# Nanobody substitutions against a spore coat protein U domain

The target is a spore coat protein U domain-containing protein from Alphaproteobacteria.

Target sequence: MQLSKVAALALIASCPSLLSVSRAAAVSECSISGTLADWGENSTADIDLTSGGSCQLPIKIRGTVSGSDISQKPSHGKLKRLNLSTFEYKAKAKYKGSDTFAIKATGQGPTASGTSVITVHATIK

Starting nanobody, numbered sequentially along the chain: QVQLQESGGGLVQTGGSLRLSCKASGRTFSSYDMAWSRQAPGKQREFVASINTTGSITYYSGSVKGRFTVSRDNAKETVYLQMNDLKPEDSAVYYCAANSKSDGTYDESDVDYWGRGTQVTVSS

Here is the predicted structure of the unmutated complex.
Amino acid sequence: MQLSKVAALALIASCPSLLSVSRAAAVSECSISGTLADWGENSTADIDLTSGGSCQLPIKIRGTVSGSDISQKPSHGKLKRLNLSTFEYKAKAKYKGSDTFAIKATGQGPTASGTSVITVHATIK
Amino acid sequence: QVQLQESGGGLVQTGGSLRLSCKASGRTFSSYDMAWSRQAPGKQREFVASINTTGSITYYSGSVKGRFTVSRDNAKETVYLQMNDLKPEDSAVYYCAANSKSDGTYDESDVDYWGRGTQVTVSS
Repeated sequence: MQLSKVAALALIASCPSLLSVSRAAAVSECSISGTLADWGENSTADIDLTSGGSCQLPIKIRGTVSGSDISQKPSHGKLKRLNLSTFEYKAKAKYKGSDTFAIKATGQGPTASGTSVITVHATIK
Repeated sequence: QVQLQESGGGLVQTGGSLRLSCKASGRTFSSYDMAWSRQAPGKQREFVASINTTGSITYYSGSVKGRFTVSRDNAKETVYLQMNDLKPEDSAVYYCAANSKSDGTYDESDVDYWGRGTQVTVSS
């Protein structure tokens, strides 16, 4: 069937990963996968988003964030601090590929205190 | 008011794979962050993975990142843990957890509901 082949070719490239229900039903502007770390430990996160899309990036370290800043600017997007514990990355329109940036955070929690650098690897489609 | 039941545990050889499921009963499943923890004999229970209400944000312990994948299907009220490249150190009882308090951190004391656990044993 020509329509089913076109739908399979054009739409499958975006859709049929797990289940027919897994299409953008759980819509955020990005997907985030990170390592849970304690204060004083550096960590990484991986994000997936579309060209021109935005991604809100919470700092997920046990306890309280007492300071945060950008320690490495992205090359193919904009990164800004929304508040002490949340940043926003916006990918450059029309760019597809990878980008890397980093956030430096300071804080304290029940098991540790210190500074942590979170390095983010973006895949932009 | 939420009941959690894990399944999919068993015996597997080093390098093998298992997929755990955690079925929740309750209409408010989609309002809970979900997590997996594990406890080996003589050790404290430790965090494995977590996933927010929509599935868009996941976190892993450093020891499992890259090998384990957490996912959820809100329509089926189920959270999953795909475990690849299993090692003997992964042997433990795995617990599913539900947390309605979403303050940007995982804290075991904030868990509202725990599952009964499912045993995973990885042989050398």

All structures and outcomes here are computed predictions, and none has been tested by experiment.

## CDR2: position 58

Each variant is built on the template, the best design so far, and compared with it. The first substitution is T58L. Binder Thr58 makes backbone hydrogen bonds with Ile32 and Gly34 in a target strand, and also hydrogen-bonds to Ser33 and the Ile32 backbone. With T58L present, the binder's hold on the target is predicted to loosen, so threonine stays. Leucine keeps the backbone pairing but loses the other two bonds, and binder Tyr59 loses contact with target Leu36. The cause may be the missing hydroxyl or the change in shape, since leucine is larger and lacks the beta-carbon branch that suits threonine to strands.

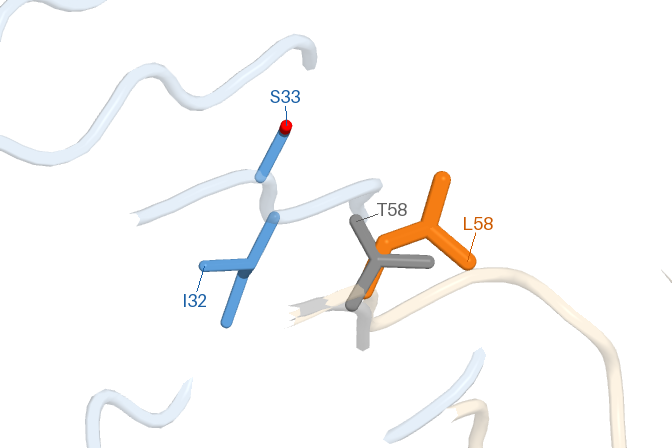
T58L beside target Ile32 and Ser33, with the old side chain in gray, the new one in orange and target residues in blue. Only one of the repeated predictions is pictured each time, with dashes for its possible hydrogen bonds; only those that persist from model to model count as bonds in the text.

## CDR3: position 106

Y106L replaces a binder tyrosine that rests against target Leu36. The predicted affinity comes out about even with the template's, and the substitution is not kept. Leu106 only grazes target Arg62, and binder Tyr59 again parts from Leu36. The aromatic contact at 106 apparently contributes little.

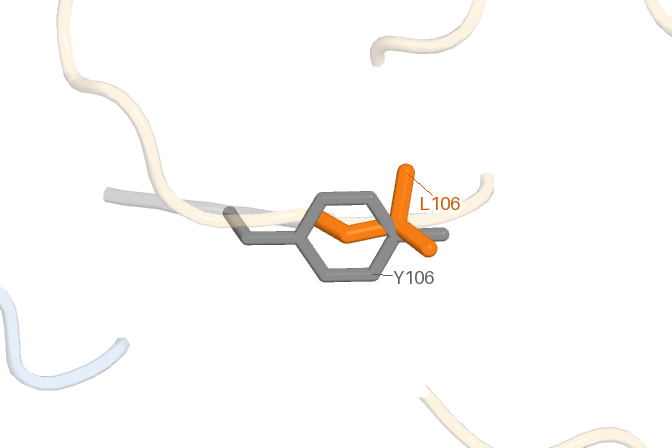
Y106L, with the old binder laid onto the new pose and no target residue near enough to draw.

Y106F removes just the hydroxyl from the same tyrosine beside target Leu36. The modelled outcome for engagement of the target is essentially no change, so tyrosine remains. Phe106 brushes Leu36, binder Asp103 gains a hydrogen bond to target Lys60 involving the backbone, and binder Tyr59 loses Leu36. The hydroxyl seems dispensable.

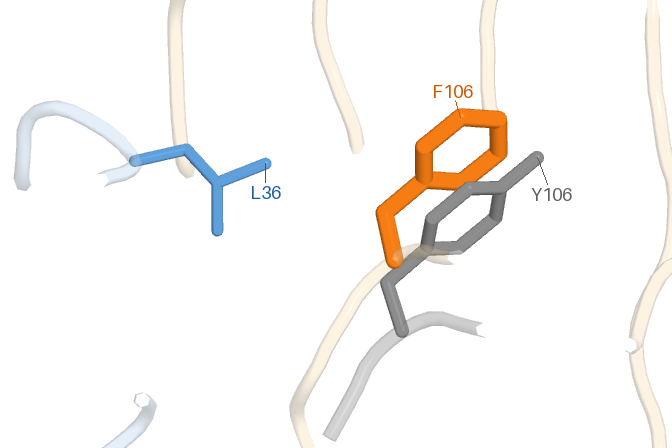
Y106F beside target Leu36.

## CDR2: position 56

S56R alters a binder serine whose contact with the target is a backbone hydrogen bond to Ile32. The variant looks like a better binder in the prediction and becomes the template. The pose shifts, and Arg56 keeps the backbone bond while lying against Glu29 in a target loop. A long, positive side chain probably suits this acidic neighbor, which serine does not reach.

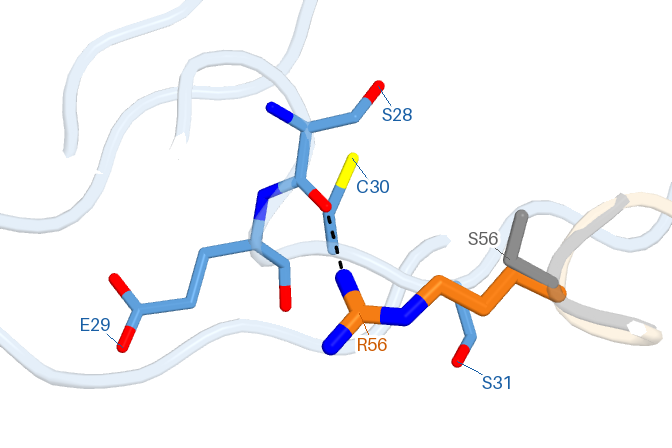
S56R near target Glu29, Cys30 and Ser31, with the old binder laid onto the new pose.

## CDR3: positions 106 and 103

Y106E puts a negative charge in place of binder Tyr106, which in the new template only skims target Leu36. The variant is predicted to bind far worse and is dropped. Glu106 contacts Leu36 and forms a salt bridge with target Lys60, but the pose shifts. Binder Lys65 loses target Thr35, and binder Asp107 loses its salt bridge with target Arg62. Since leucine and phenylalanine are tolerated here, the likely problem is the charge, which may be costly beside a nonpolar residue or may pull the loop out of place.

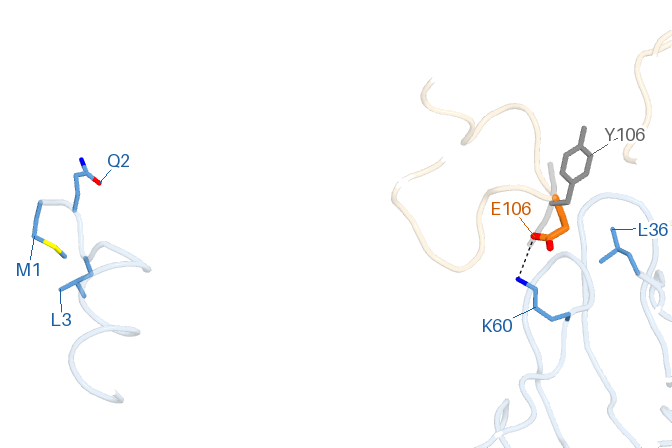
Y106E with target residues including Leu36 and Lys60.

D103I makes a hydrophobic residue of binder Asp103, which has no consistent contact with the target. Predicted binding is greatly diminished in this mutant, and aspartate is retained. Ile103 lies against target Lys60, but the nanobody adopts a different pose. The contacts do not explain the loss. One possibility is that aspartate helps set the conformation of CDR3.

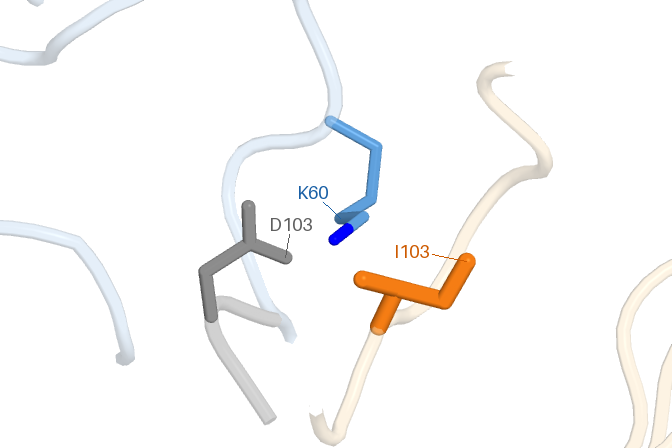
D103I near target Lys60, with the old binder laid onto the new pose.

## CDR2: positions 56 and 58

R56K exchanges one positive residue for another where binder Arg56 meets target Glu29 and bonds to the Ile32 backbone. With lysine present, the predicted hold on the target stays about the same, and the template keeps arginine. The pose shifts, and Lys56 forms a salt bridge with Glu29 while retaining the backbone bond. Reach and positive charge appear to matter more than the particular end group.

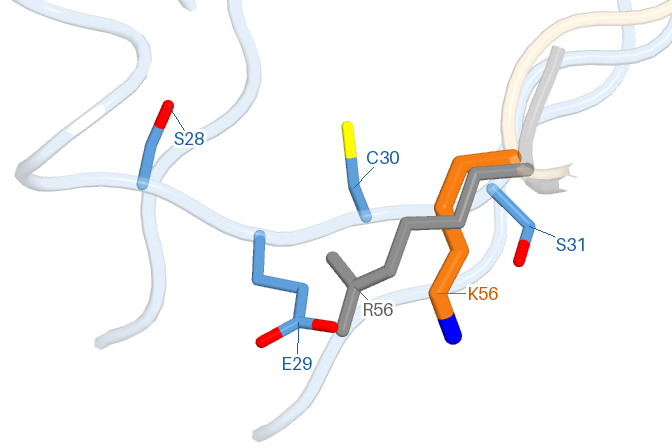
R56K near target Glu29, Cys30 and Ser31.

T58V swaps a hydroxyl for a methyl group on binder Thr58, which pairs with target Ile32 and Gly34 and makes additional hydrogen bonds to Ser33 and the Ile32 backbone. The computed affinity comes out ahead, and this variant becomes the template. Val58 keeps the pairing and now packs against Ser33. The pose shifts, and the salt bridge from binder Asp107 to target Arg62 disappears. Both valine and leucine lack the hydroxyl, so their opposite outcomes point to shape: a compact, beta-branched residue seems to fit this strand.

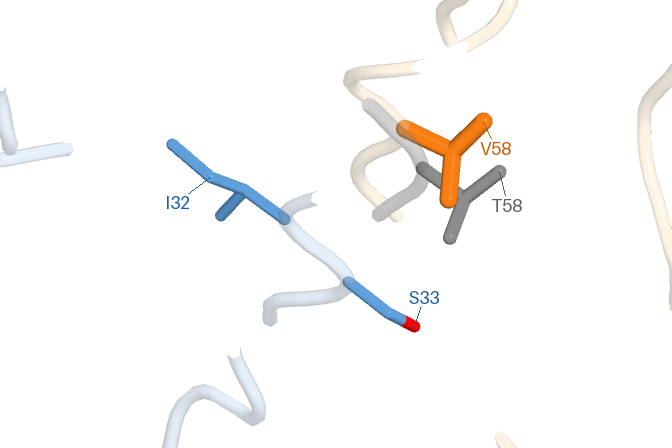
T58V beside target Ile32 and Ser33.

## CDR3: position 102

S102T adds a methyl group to binder Ser102, which makes no lasting contact with the target. The predicted outcome is no real change, and serine stays. Thr102 makes no lasting contact either, as might be expected of a conservative substitution away from the binding surface.

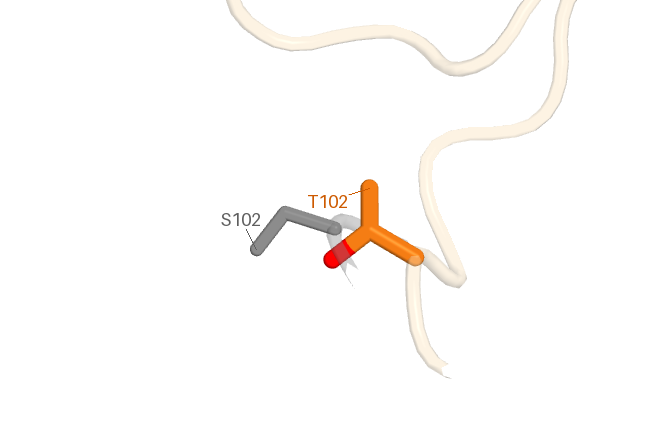
S102T, with no target residue close enough to be shown.

## CDR2: positions 56 to 59

Y59R replaces the binder tyrosine that now lies across target Gly34, Thr35 and Lys60. In the model the variant looks like a far worse binder, and it is discarded. No reliable pose emerges, so its contacts cannot be read. Plausibly, a flexible arginine cannot replace the flat ring over the strand, and its positive charge is unwelcome near Lys60.

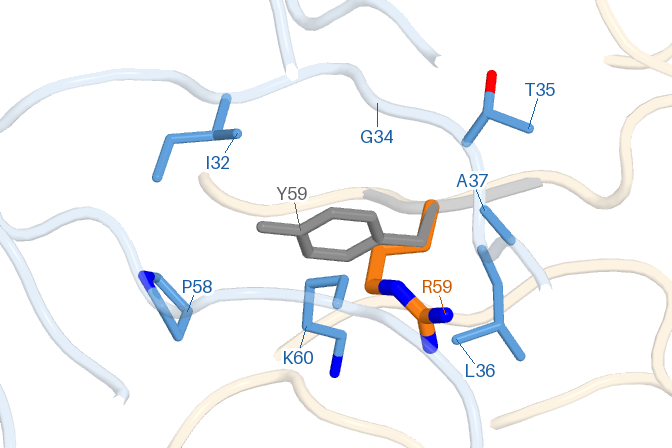
Y59R near target Gly34, Thr35 and Lys60, with the variant laid onto the earlier design's pose.

V58Q puts a longer, polar side chain in place of binder Val58, which pairs with target Ile32 and Gly34 and rests on Ser33. The variant is expected to bind worse, so valine stays. Gln58 preserves the backbone bonds but loses the Ser33 contact. Binder Arg56 also leaves target Glu29, although the Asp107 salt bridge to target Arg62 returns. Like leucine, glutamine is larger than valine and unbranched at the beta carbon, which supports the inference that shape governs this position.

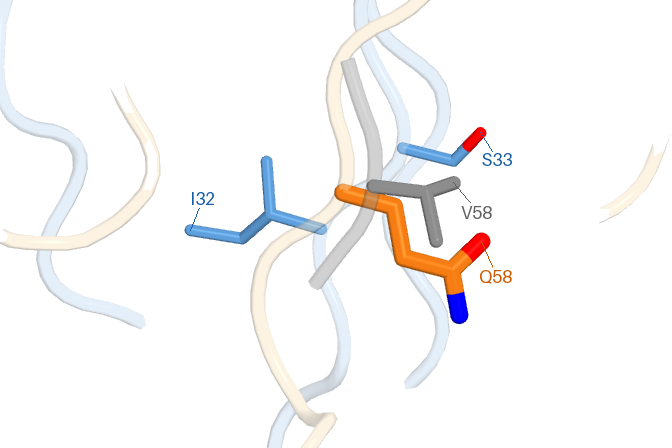
V58Q beside target Ile32 and Ser33.

I57N introduces an amide where binder Ile57 sits against target Ile32. Predicted binding is diminished, and the template is unchanged. Asn57 still touches Ile32, and binder Thr105 gains a contact with target Ile61. A polar amide is probably a poorer partner for Ile32 than another aliphatic side chain, and asparagine is also less suited to a strand.

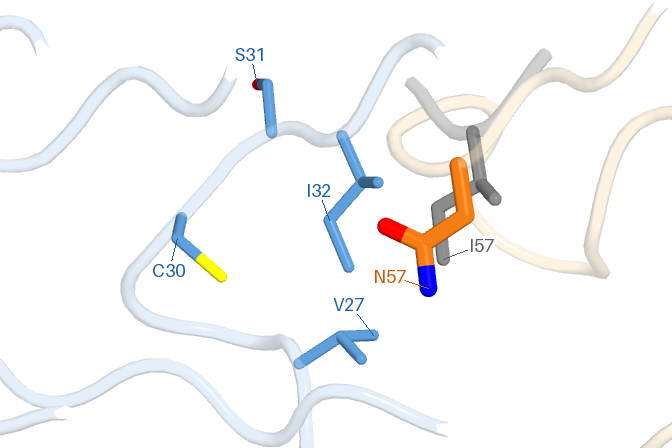
I57N near target Val27, Cys30, Ser31 and Ile32.

Y59W enlarges the ring of binder Tyr59, which covers target Gly34, Thr35 and Lys60. With tryptophan present, the hold on the target is predicted to tighten, and the variant becomes the template. Trp59 keeps all three contacts and adds target Ile32 and Pro58. Glycine has no side chain, so it likely leaves room for the broad indole to lie over the strand and reach these nonpolar neighbors. The arginine result is consistent with this preference for a flat, uncharged surface.

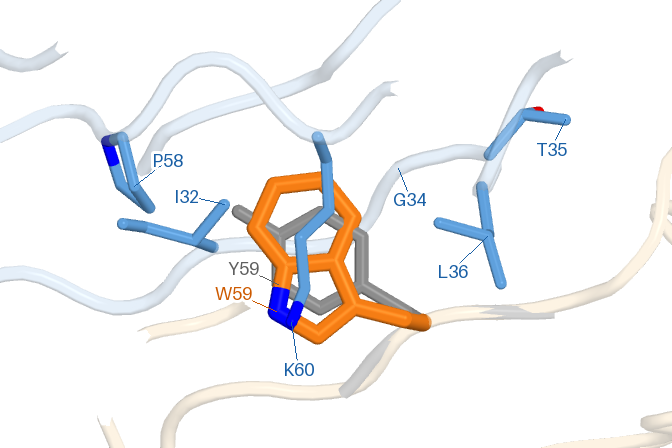
Y59W among target Ile32, Gly34, Thr35, Leu36, Pro58 and Lys60.

I57Y places an aromatic ring where binder Ile57 meets target Ile32. The modelled affinity comes out behind the template's, so isoleucine remains. Tyr57 touches both Ile32 and target Cys30, and contacts alone therefore do not account for the loss. Taken with asparagine, the result suggests that this site prefers a beta-branched aliphatic residue to either a polar or a bulky one.

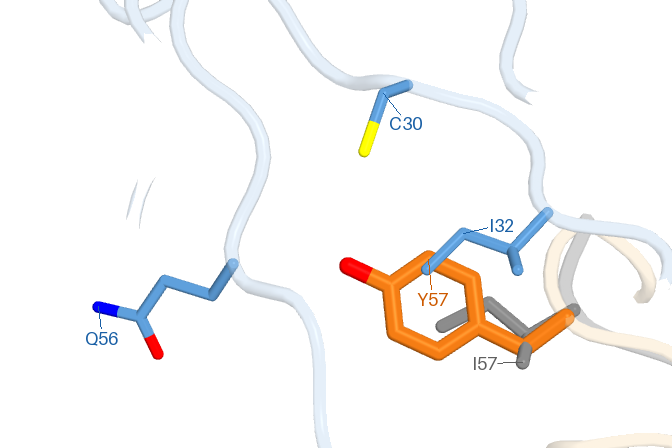
I57Y near target Cys30, Ile32 and Gln56.

R56Y substitutes a neutral ring for binder Arg56, which reaches target Glu29 and bonds to the Ile32 backbone. The predicted outcome is a large loss, and arginine is kept. Tyr56 retains the backbone bond but loses Glu29. Arginine and lysine both engage that glutamate, whereas serine and tyrosine do not, so a long, positive side chain is the likely requirement.

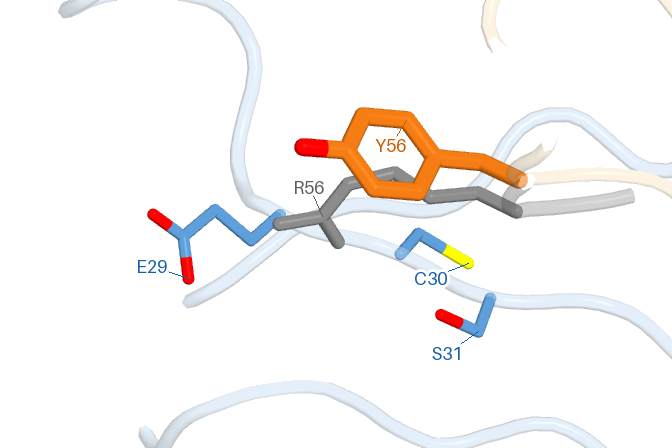
R56Y near target Glu29, Cys30 and Ser31.

## The assembled interface

The best design carries S56R, T58V and Y59W. It is predicted to bind far better than the starting nanobody, and its interface is modelled with confidence.

Final sequence: QVQLQESGGGLVQTGGSLRLSCKASGRTFSSYDMAWSRQAPGKQREFVASINTTGRIVWYSGSVKGRFTVSRDNAKETVYLQMNDLKPEDSAVYYCAANSKSDGTYDESDVDYWGRGTQVTVSS

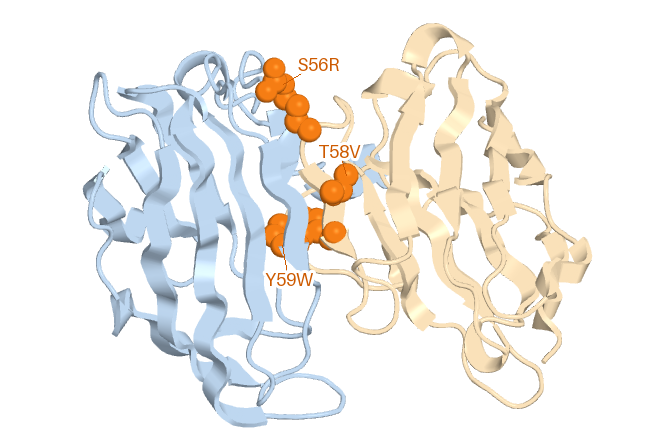
The final complex, with the target in pale blue, the binder in pale orange and side chains that differ from the start as orange spheres.

## What the target wants from a binder

The predictions favor a binder that pairs with the target backbone from Ile32 to Leu36. Binder Arg56, Val58 and framework Tyr60 supply these hydrogen bonds. Framework Phe47 rests on target Leu36 and framework Lys65 on Gly34 and Thr35, though no variant probes the framework positions.

Along CDR2, the predictions favor arginine or lysine at 56 to meet target Glu29, isoleucine at 57 against Ile32, and a small, beta-branched residue at 58, preferably valine, against Ser33. Position 59 does best with a broad aromatic, with tryptophan spanning the strand and target Pro58 and Lys60. They disfavor tyrosine at 56, asparagine or tyrosine at 57, longer side chains at 58 and arginine at 59.

CDR3 makes no steady contact in the final model and tolerates threonine at 102 and leucine or phenylalanine at 106. Isoleucine at 103 and glutamate at 106 are best avoided: each gains a contact with target Lys60, yet moves the binder and is predicted to weaken binding sharply.